User: The target is small ribosomal subunit protein bS20: MANHKSAEKRHRQSKIRNARNTHIRSTMRSYVKKLRLAIADGDVETAKSLLEKTVPYIDKAATKGVIHKATASRKIGRLTKLVSQAEAAK
The starting nanobody, numbered sequentially: QVQLQESGGGLVQPGGSLRLSCAASGSISNFDAMGWYRQDPGKGRELVALISIIGNTDYAGSVKGRFTISRDNAKNTVYLEMSSLKPEDTAVYYCNAFLLTSSGREYDFWGQGTQVTVSS

Here is the predicted structure of the unmutated complex.
């Protein structure tokens, strides 16, 4: 009887965490998408601004455990290189 | 340090509309996301909608297409436009703001709640 209320509380908190983790992952994907669109459009200034926000967010997501750290490092490296290449071509 | 002030709740007929607002005050202005949760008596809080600092949104399936979340980052304010309201939307609606740190920790801030009642 006493553990019933504790189990219900843990279940409700688990639902909140699950929705939050899904949103964090979705938000990271949106950052990456916006950055890649800016690069494709040749909008170097927007791409640089987005990179400054995108990289720390990917790092936070990896530290939280939403993605693997190796995946995060690869994403950051590739996006950074793409922005640098776009800046050099300008 | 952070205070969330909700407004816009009330009593409305089925099919009606309401607009909830929540302004955050204090030393934090760059929340990673803001949103709305709701709670029926005897149930836990459930997600209604979230919006990130870059405008990415998530909705509960039960409100998708009827509710719209939006955010004004300059005013540190989140809005929930509710339309086609149903009796099952009756709940206390809580504003939430959260910050995800570089260490991966989440900090949650909650408002006091505003009652929405959908009844004839």
């Amino acid at each position: 009887m006493a553990n019933h209320k504790s189990a219900e509380k843990r279940h409700r908190q688990s639902k909140i965490r699950n929705a939050r983790n899904t949103h964090i992952r979705s938000t990271m994907r949106s950052y990456v998408k916006k950055l890649r669109l800016a690069i494709a459009d040749g909008d170097v200034e927007t791409a640089k601004s987005l990179l400054e926000k995108t990289v720390p967010y990917i790092d936070k997501a990896a530290t939280k455990g939403v993605i693997h750290k190796a995946t995060a490092s690869r994403k950051i490296g590739r996006l950074t290189k793409l922005v640098s290449q776009a800046e050099a071509a300008k | 340090q952070v205070q969330l002030q909700e407004s816009g709740g009330g009593l409305v007929q089925p099919g009606g509309s309401l607009r909830l607002s929540c302004a955050a005050s204090g030393s934090i202005s760059n929340f990673d996301a803001m949103g709305w949760y709701r709670q029926d008596p005897g149930k836990g809080r459930e997600l209604v909608a979230l919006i990130s600092i870059i405008g990415n949104t998530d909705y509960a399936g039960s409100v998708k297409g009827r509710f719209t979340i939006s955010r004004d980052n300059a005013k540190n304010t989140v809005y929930l436009e509710m339309s086609s309201l149903k009796p099952e939307d009756t709940a206390v609606y809580y504003c939430n703001a959260f910050l995800l740190t570089s260490s991966g920790r989440e900090y949650d801030f909650w408002g006091q709640g505003t009652q929405v009642t959908v009844s004839s």

Expert: Nothing here is measured; every structure and every effect on binding is a model's prediction.

User: What consequence does Ile54→Gly have for binding?

Expert: Predicted binding becomes much weaker. In the binder's CDR2, Ile54 lies against target Thr27, Ser30 and Tyr31, and its backbone hydrogen-bonds to Lys34. Glycine leaves no reliable pose, probably because it strips away that hydrophobic cover and loosens the loop.

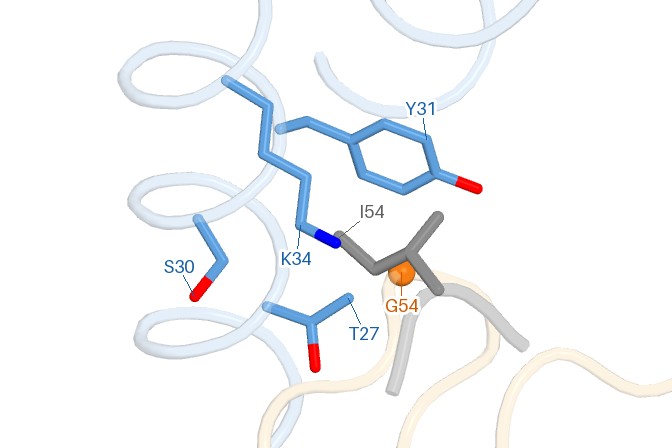
Ile54→Gly near target Thr27, Ser30, Tyr31 and Lys34, with the old side chain gray, the new residue orange and the target's residues blue. In every panel, a dashed line is a polar contact in that particular model; the description keeps to bonds found in a majority of the models.

User: After Glu106→Ser with Asp108→Glu, does binding go down?

Expert: Yes, it is predicted to fall sharply. Both CDR3 acids form salt bridges with target Arg20 in the parent sequence. The mutant removes one charge and extends the other's reach, and has no dependable pose. Either edit could be responsible.

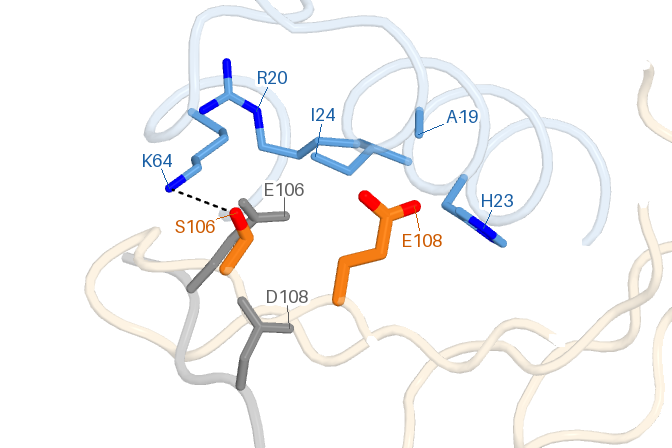
Glu106→Ser and Asp108→Glu near target Arg20 and Lys64.

User: What do Ile53→Glu and Ile54→Leu do to affinity?

Expert: They raise predicted affinity, and this mutant becomes the parent sequence. In CDR2, Ile53 only grazes target Tyr31, whereas glutamate hydrogen-bonds to it. Leu54 rests on target Ser30, Tyr31 and Lys34, giving up the Thr27 contact and the backbone bond. Binder Ser52 and Asp58 also gain hydrogen bonds, to target His23 and Ser26 respectively. The two edits' contributions cannot be separated.

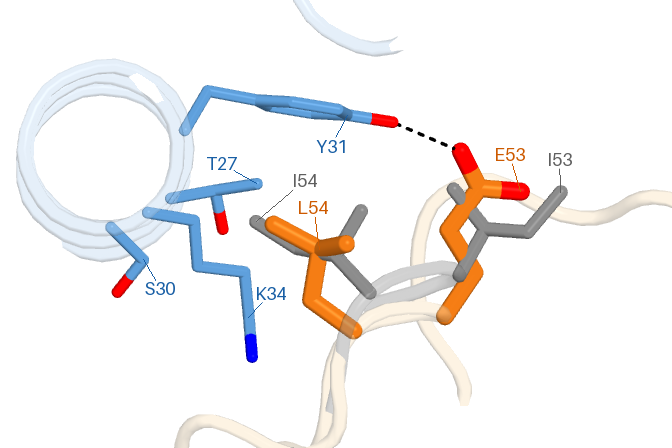
Ile53→Glu and Ile54→Leu near target Thr27, Ser30, Tyr31 and Lys34.

User: Would Ile51→Thr with Asp58→Ile be a gain or a loss?

Expert: A predicted loss. In CDR2, Ile51's faint contact with target His23 disappears, as do Asp58's hydrogen bonds to His23 and Ser26. The binder docks differently, with Ile58 against target Leu51 and Val55, perhaps because a nonpolar side chain suits that greasier patch.

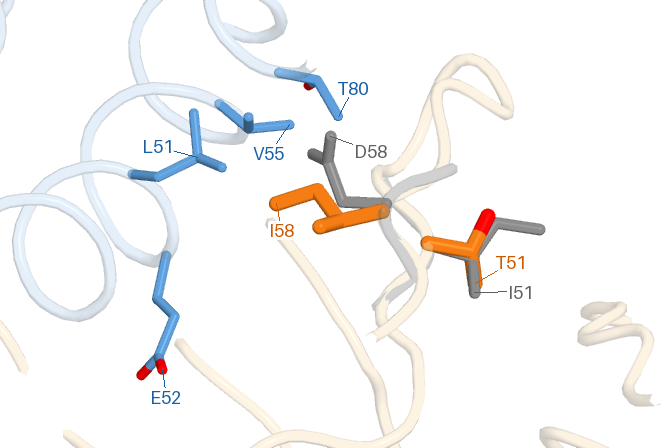
Ile51→Thr and Asp58→Ile, with target Leu51 and Val55.

User: How does Leu54→Val with Leu100→Asp affect binding?

Expert: Binding is modelled as far weaker, with no trustworthy pose. Valine has less reach toward target Tyr31. In CDR3, Leu100 lies along target Lys60 and Lys64, its backbone hydrogen-bonding to Lys60. Aspartate complements their charge but may cover their hydrocarbon stems poorly. Either change could account for the drop.

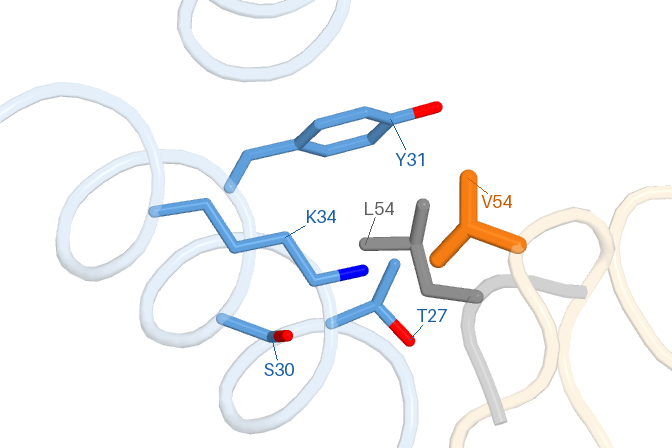
Leu54→Val near target Ser30, Tyr31 and Lys34.

User: Does binding drop after Phe98→Val?

Expert: Yes, steeply, in the prediction. The ring of CDR3's Phe98 sits against target Arg20 and Ile24. With valine no convincing pose emerges, suggesting that it is too small to span them.

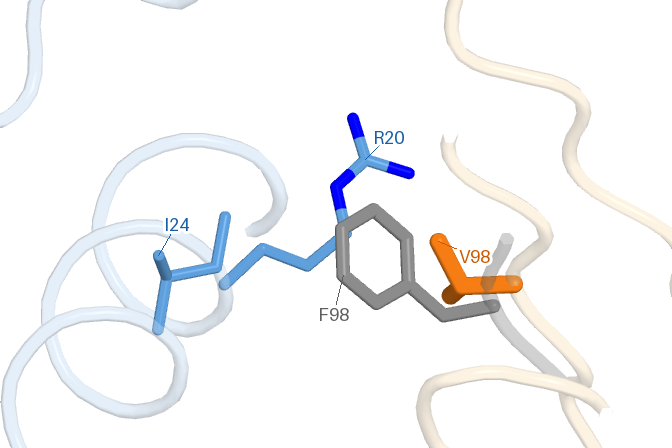
Phe98→Val near target Arg20 and Ile24.

User: What happens to affinity with Ile51→Thr and Glu106→Lys?

Expert: Expected affinity is greatly lowered, and the pose is uncertain. Ile51 only brushes target His23, but Glu106 forms salt bridges with target Arg20 and Lys64. Repulsion between those residues and the new lysine is plausible, though Thr51 may contribute.

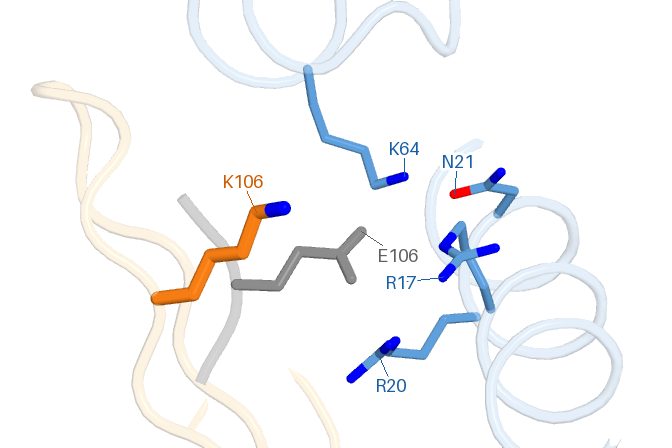
Glu106→Lys near target Arg20 and Lys64.

User: Is Leu54→Asn with Phe98→Gln a gain or a loss?

Expert: A large predicted loss, with no settled pose. Polar amides replace both the leucine on target Tyr31 and the ring on target Arg20 and Ile24. Amides are costly to bury without hydrogen-bond partners, so either could hurt.

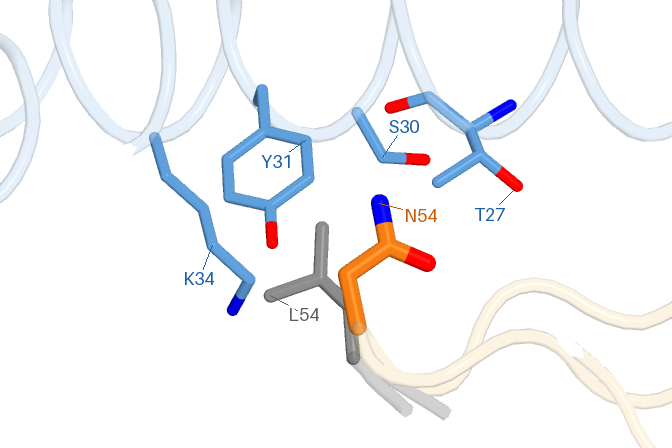
Leu54→Asn near target Ser30, Tyr31 and Lys34.

User: What follows for binding from Asn56→Thr and Asp58→Asn?

Expert: Computed binding becomes much weaker, without a reliable pose. In CDR2, Asn56 hydrogen-bonds to target Ser26 and Thr27, and Asp58 to His23 and Ser26. Both replacements are polar, but altered reach or donor and acceptor placement may upset this network.

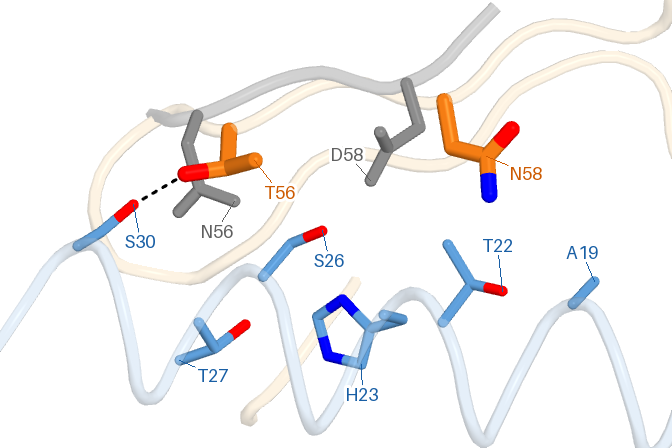
Asn56→Thr and Asp58→Asn near target His23, Ser26, Thr27 and Ser30.

User: After Ser52→Leu, is binding lower?

Expert: Yes, predicted binding is far lower. CDR2's Ser52 nestles against target Thr27, with a backbone hydrogen bond to His23. The mutant finds no credible pose, probably because leucine needs more room.

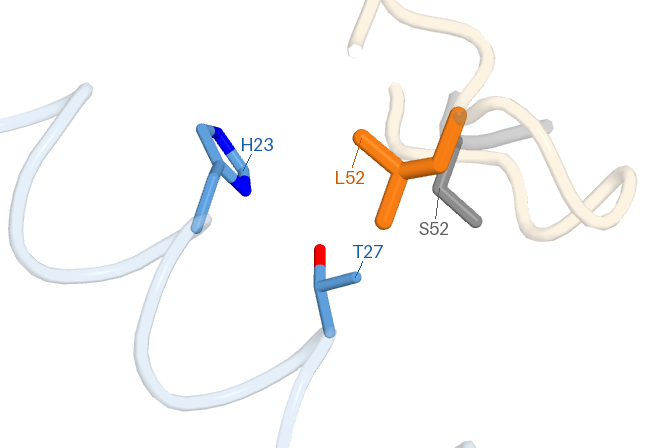
Ser52→Leu near target His23 and Thr27.

User: What do Asn30→Ile and Glu106→Ser do to affinity?

Expert: They raise it in the model, making this the new parent sequence. Binder position 30, in CDR1, has no consistent target contact before or after. Ser106 still touches target Lys64 but forfeits the salt bridges to it and Arg20, so the contacts do not explain the gain. Serine's acceptability here points to Asp108→Glu as the trouble in the earlier pairing, although the background differs.

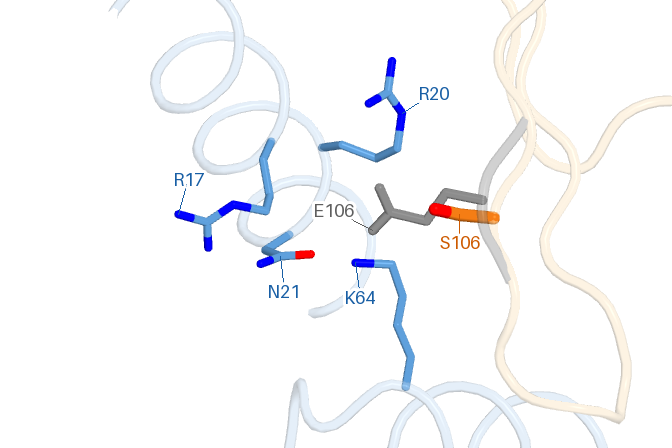
Glu106→Ser near target Arg20 and Lys64.

User: Would Ser52→Thr be a gain or a loss?

Expert: A large computed loss, with no dependable pose. Threonine keeps the hydroxyl and adds just a methyl group. Together with the leucine result, this suggests very little space beside target His23 and Thr27.

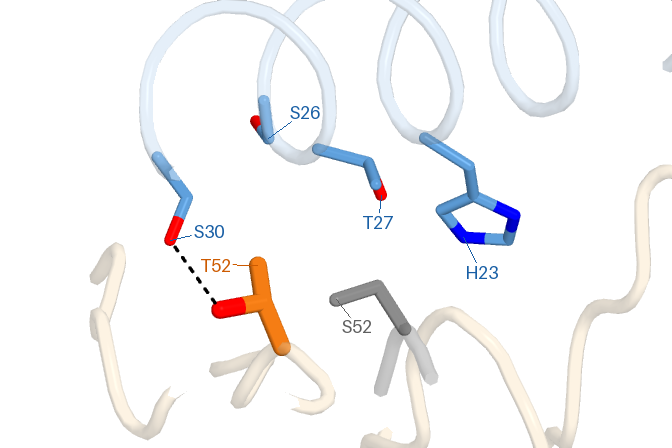
Ser52→Thr near target His23 and Thr27.

User: What consequence do Asn56→Leu and Asp58→Gln have?

Expert: Predicted binding becomes far weaker. Leu56 still lies against target Thr27 and Ser30 but cannot make asparagine's hydrogen bonds, while Gln58 loses aspartate's and merely skims target His23. Binder Ser52 loses its contacts, and framework Leu47 leaves target Ala19. Packing alone seems insufficient on this polar stretch.

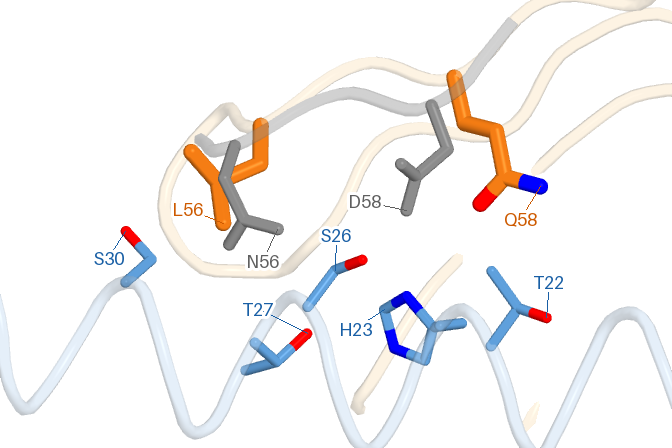
Asn56→Leu and Asp58→Gln near target His23, Ser26, Thr27 and Ser30.

User: Does binding go down with Leu54→Gly and Leu100→Arg?

Expert: Yes, it is expected to drop heavily, and the binder sits differently. Gly54 has no lasting target contact, and Arg100 only grazes target Asn18 instead of covering Lys60 and Lys64. Those lysines may repel arginine, but glycine at 54 is already damaging alone in the starting design.

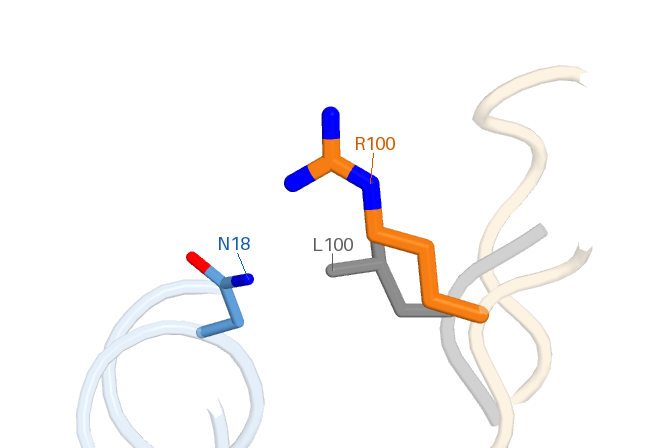
Leu100→Arg near target Asn18.

User: What does Asp108→Gln do to affinity?

Expert: It greatly lowers predicted affinity and leaves the pose unresolved. Asp108 supplies the remaining salt bridge to target Arg20, which neutral glutamine cannot form. Given the earlier glutamate mutant, short length may matter as well as charge.

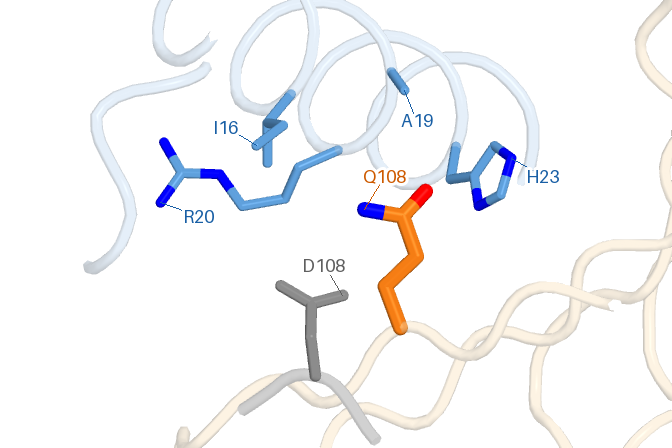
Asp108→Gln near target Arg20.

User: Is Ser52→Asp with Asp58→Glu a gain or a loss?

Expert: A large modelled loss, with no clear pose. Aspartate adds bulk and charge beside target Thr27, where space already looks scarce. Glutamate may also overshoot Asp58's partners, target His23 and Ser26, but its effect is not isolated.

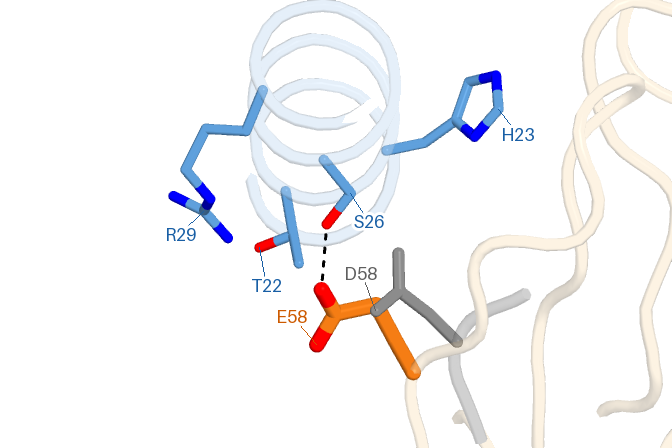
Asp58→Glu near target His23 and Ser26.

User: What does Asn56→His mean for binding?

Expert: Predicted binding becomes stronger, and the parent sequence takes on this edit. Histidine hydrogen-bonds to target Ser26 and Ser30, where asparagine bonds to Ser26 and Thr27, and it lies against all three. Its ring plausibly adds surface while staying polar. Nearby, binder Ser52 and the Glu53 backbone gain hydrogen bonds to target Tyr31, while Ser52 releases target His23 and Leu54 leaves target Ser30 and Lys34.

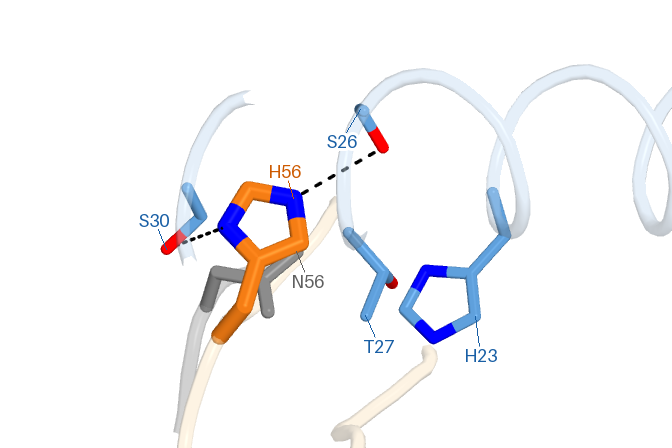
Asn56→His near target Ser26, Thr27 and Ser30.

User: After Asp58→Thr, does binding go down?

Expert: No, it stays about level in the prediction, and the parent sequence keeps aspartate. The hydrogen bonds to target His23 and Ser26 vanish, and in a different pose Thr58 lightly touches target Leu51 and Val55. Asp58 may therefore help select the pose, though these contacts do not explain the level outcome.

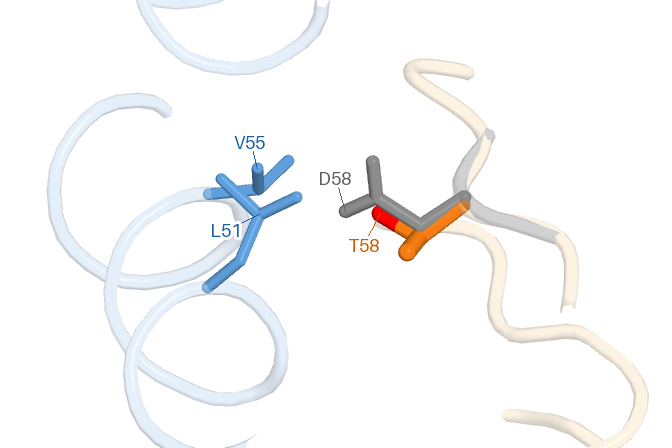
Asp58→Thr near target Leu51 and Val55.

User: Which design is best overall, and what does this target want?

Expert: The best carries Asn30→Ile, Ile53→Glu, Ile54→Leu, Asn56→His and Glu106→Ser. It is predicted to bind far better than the start, with a confidently modelled interface.

Its sequence is: QVQLQESGGGLVQPGGSLRLSCAASGSISIFDAMGWYRQDPGKGRELVALISELGHTDYAGSVKGRFTISRDNAKNTVYLEMSSLKPEDTAVYYCNAFLLTSSGRSYDFWGQGTQVTVSS

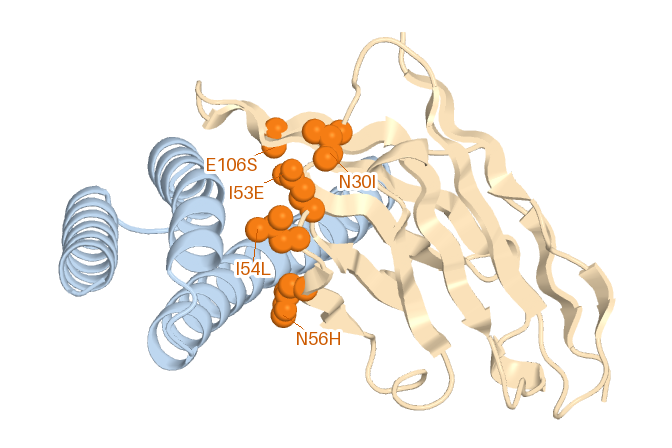
The final complex, with the target pale blue, the binder pale orange and the side chains that differ from the start as orange spheres.

The predictions favor a CDR2 fitted closely to the target helix running from His23 to Tyr31. That means a small serine at 52, a sizeable hydrophobic residue at 54 against target Tyr31, and a polar ring at 56 for target Ser26 and Ser30. Binder Glu53 ends up in a salt bridge with target Lys53, and Asp58's hydrogen bonds appear to hold this orientation.

In CDR3, they favor aromatic Phe98 over target Arg20 and Ile24, Asp108 paired with target Arg20, and Leu100 along target Lys60 and Lys64. Position 106 needs no acid.

They disfavor enlarging binder residue 52, shrinking 54 or 98, and neutralizing 108. Less certainly, since the evidence comes from paired edits, they argue against losing the hydrogen bonds at 56, placing either charge at 100, or putting a positive one at 106.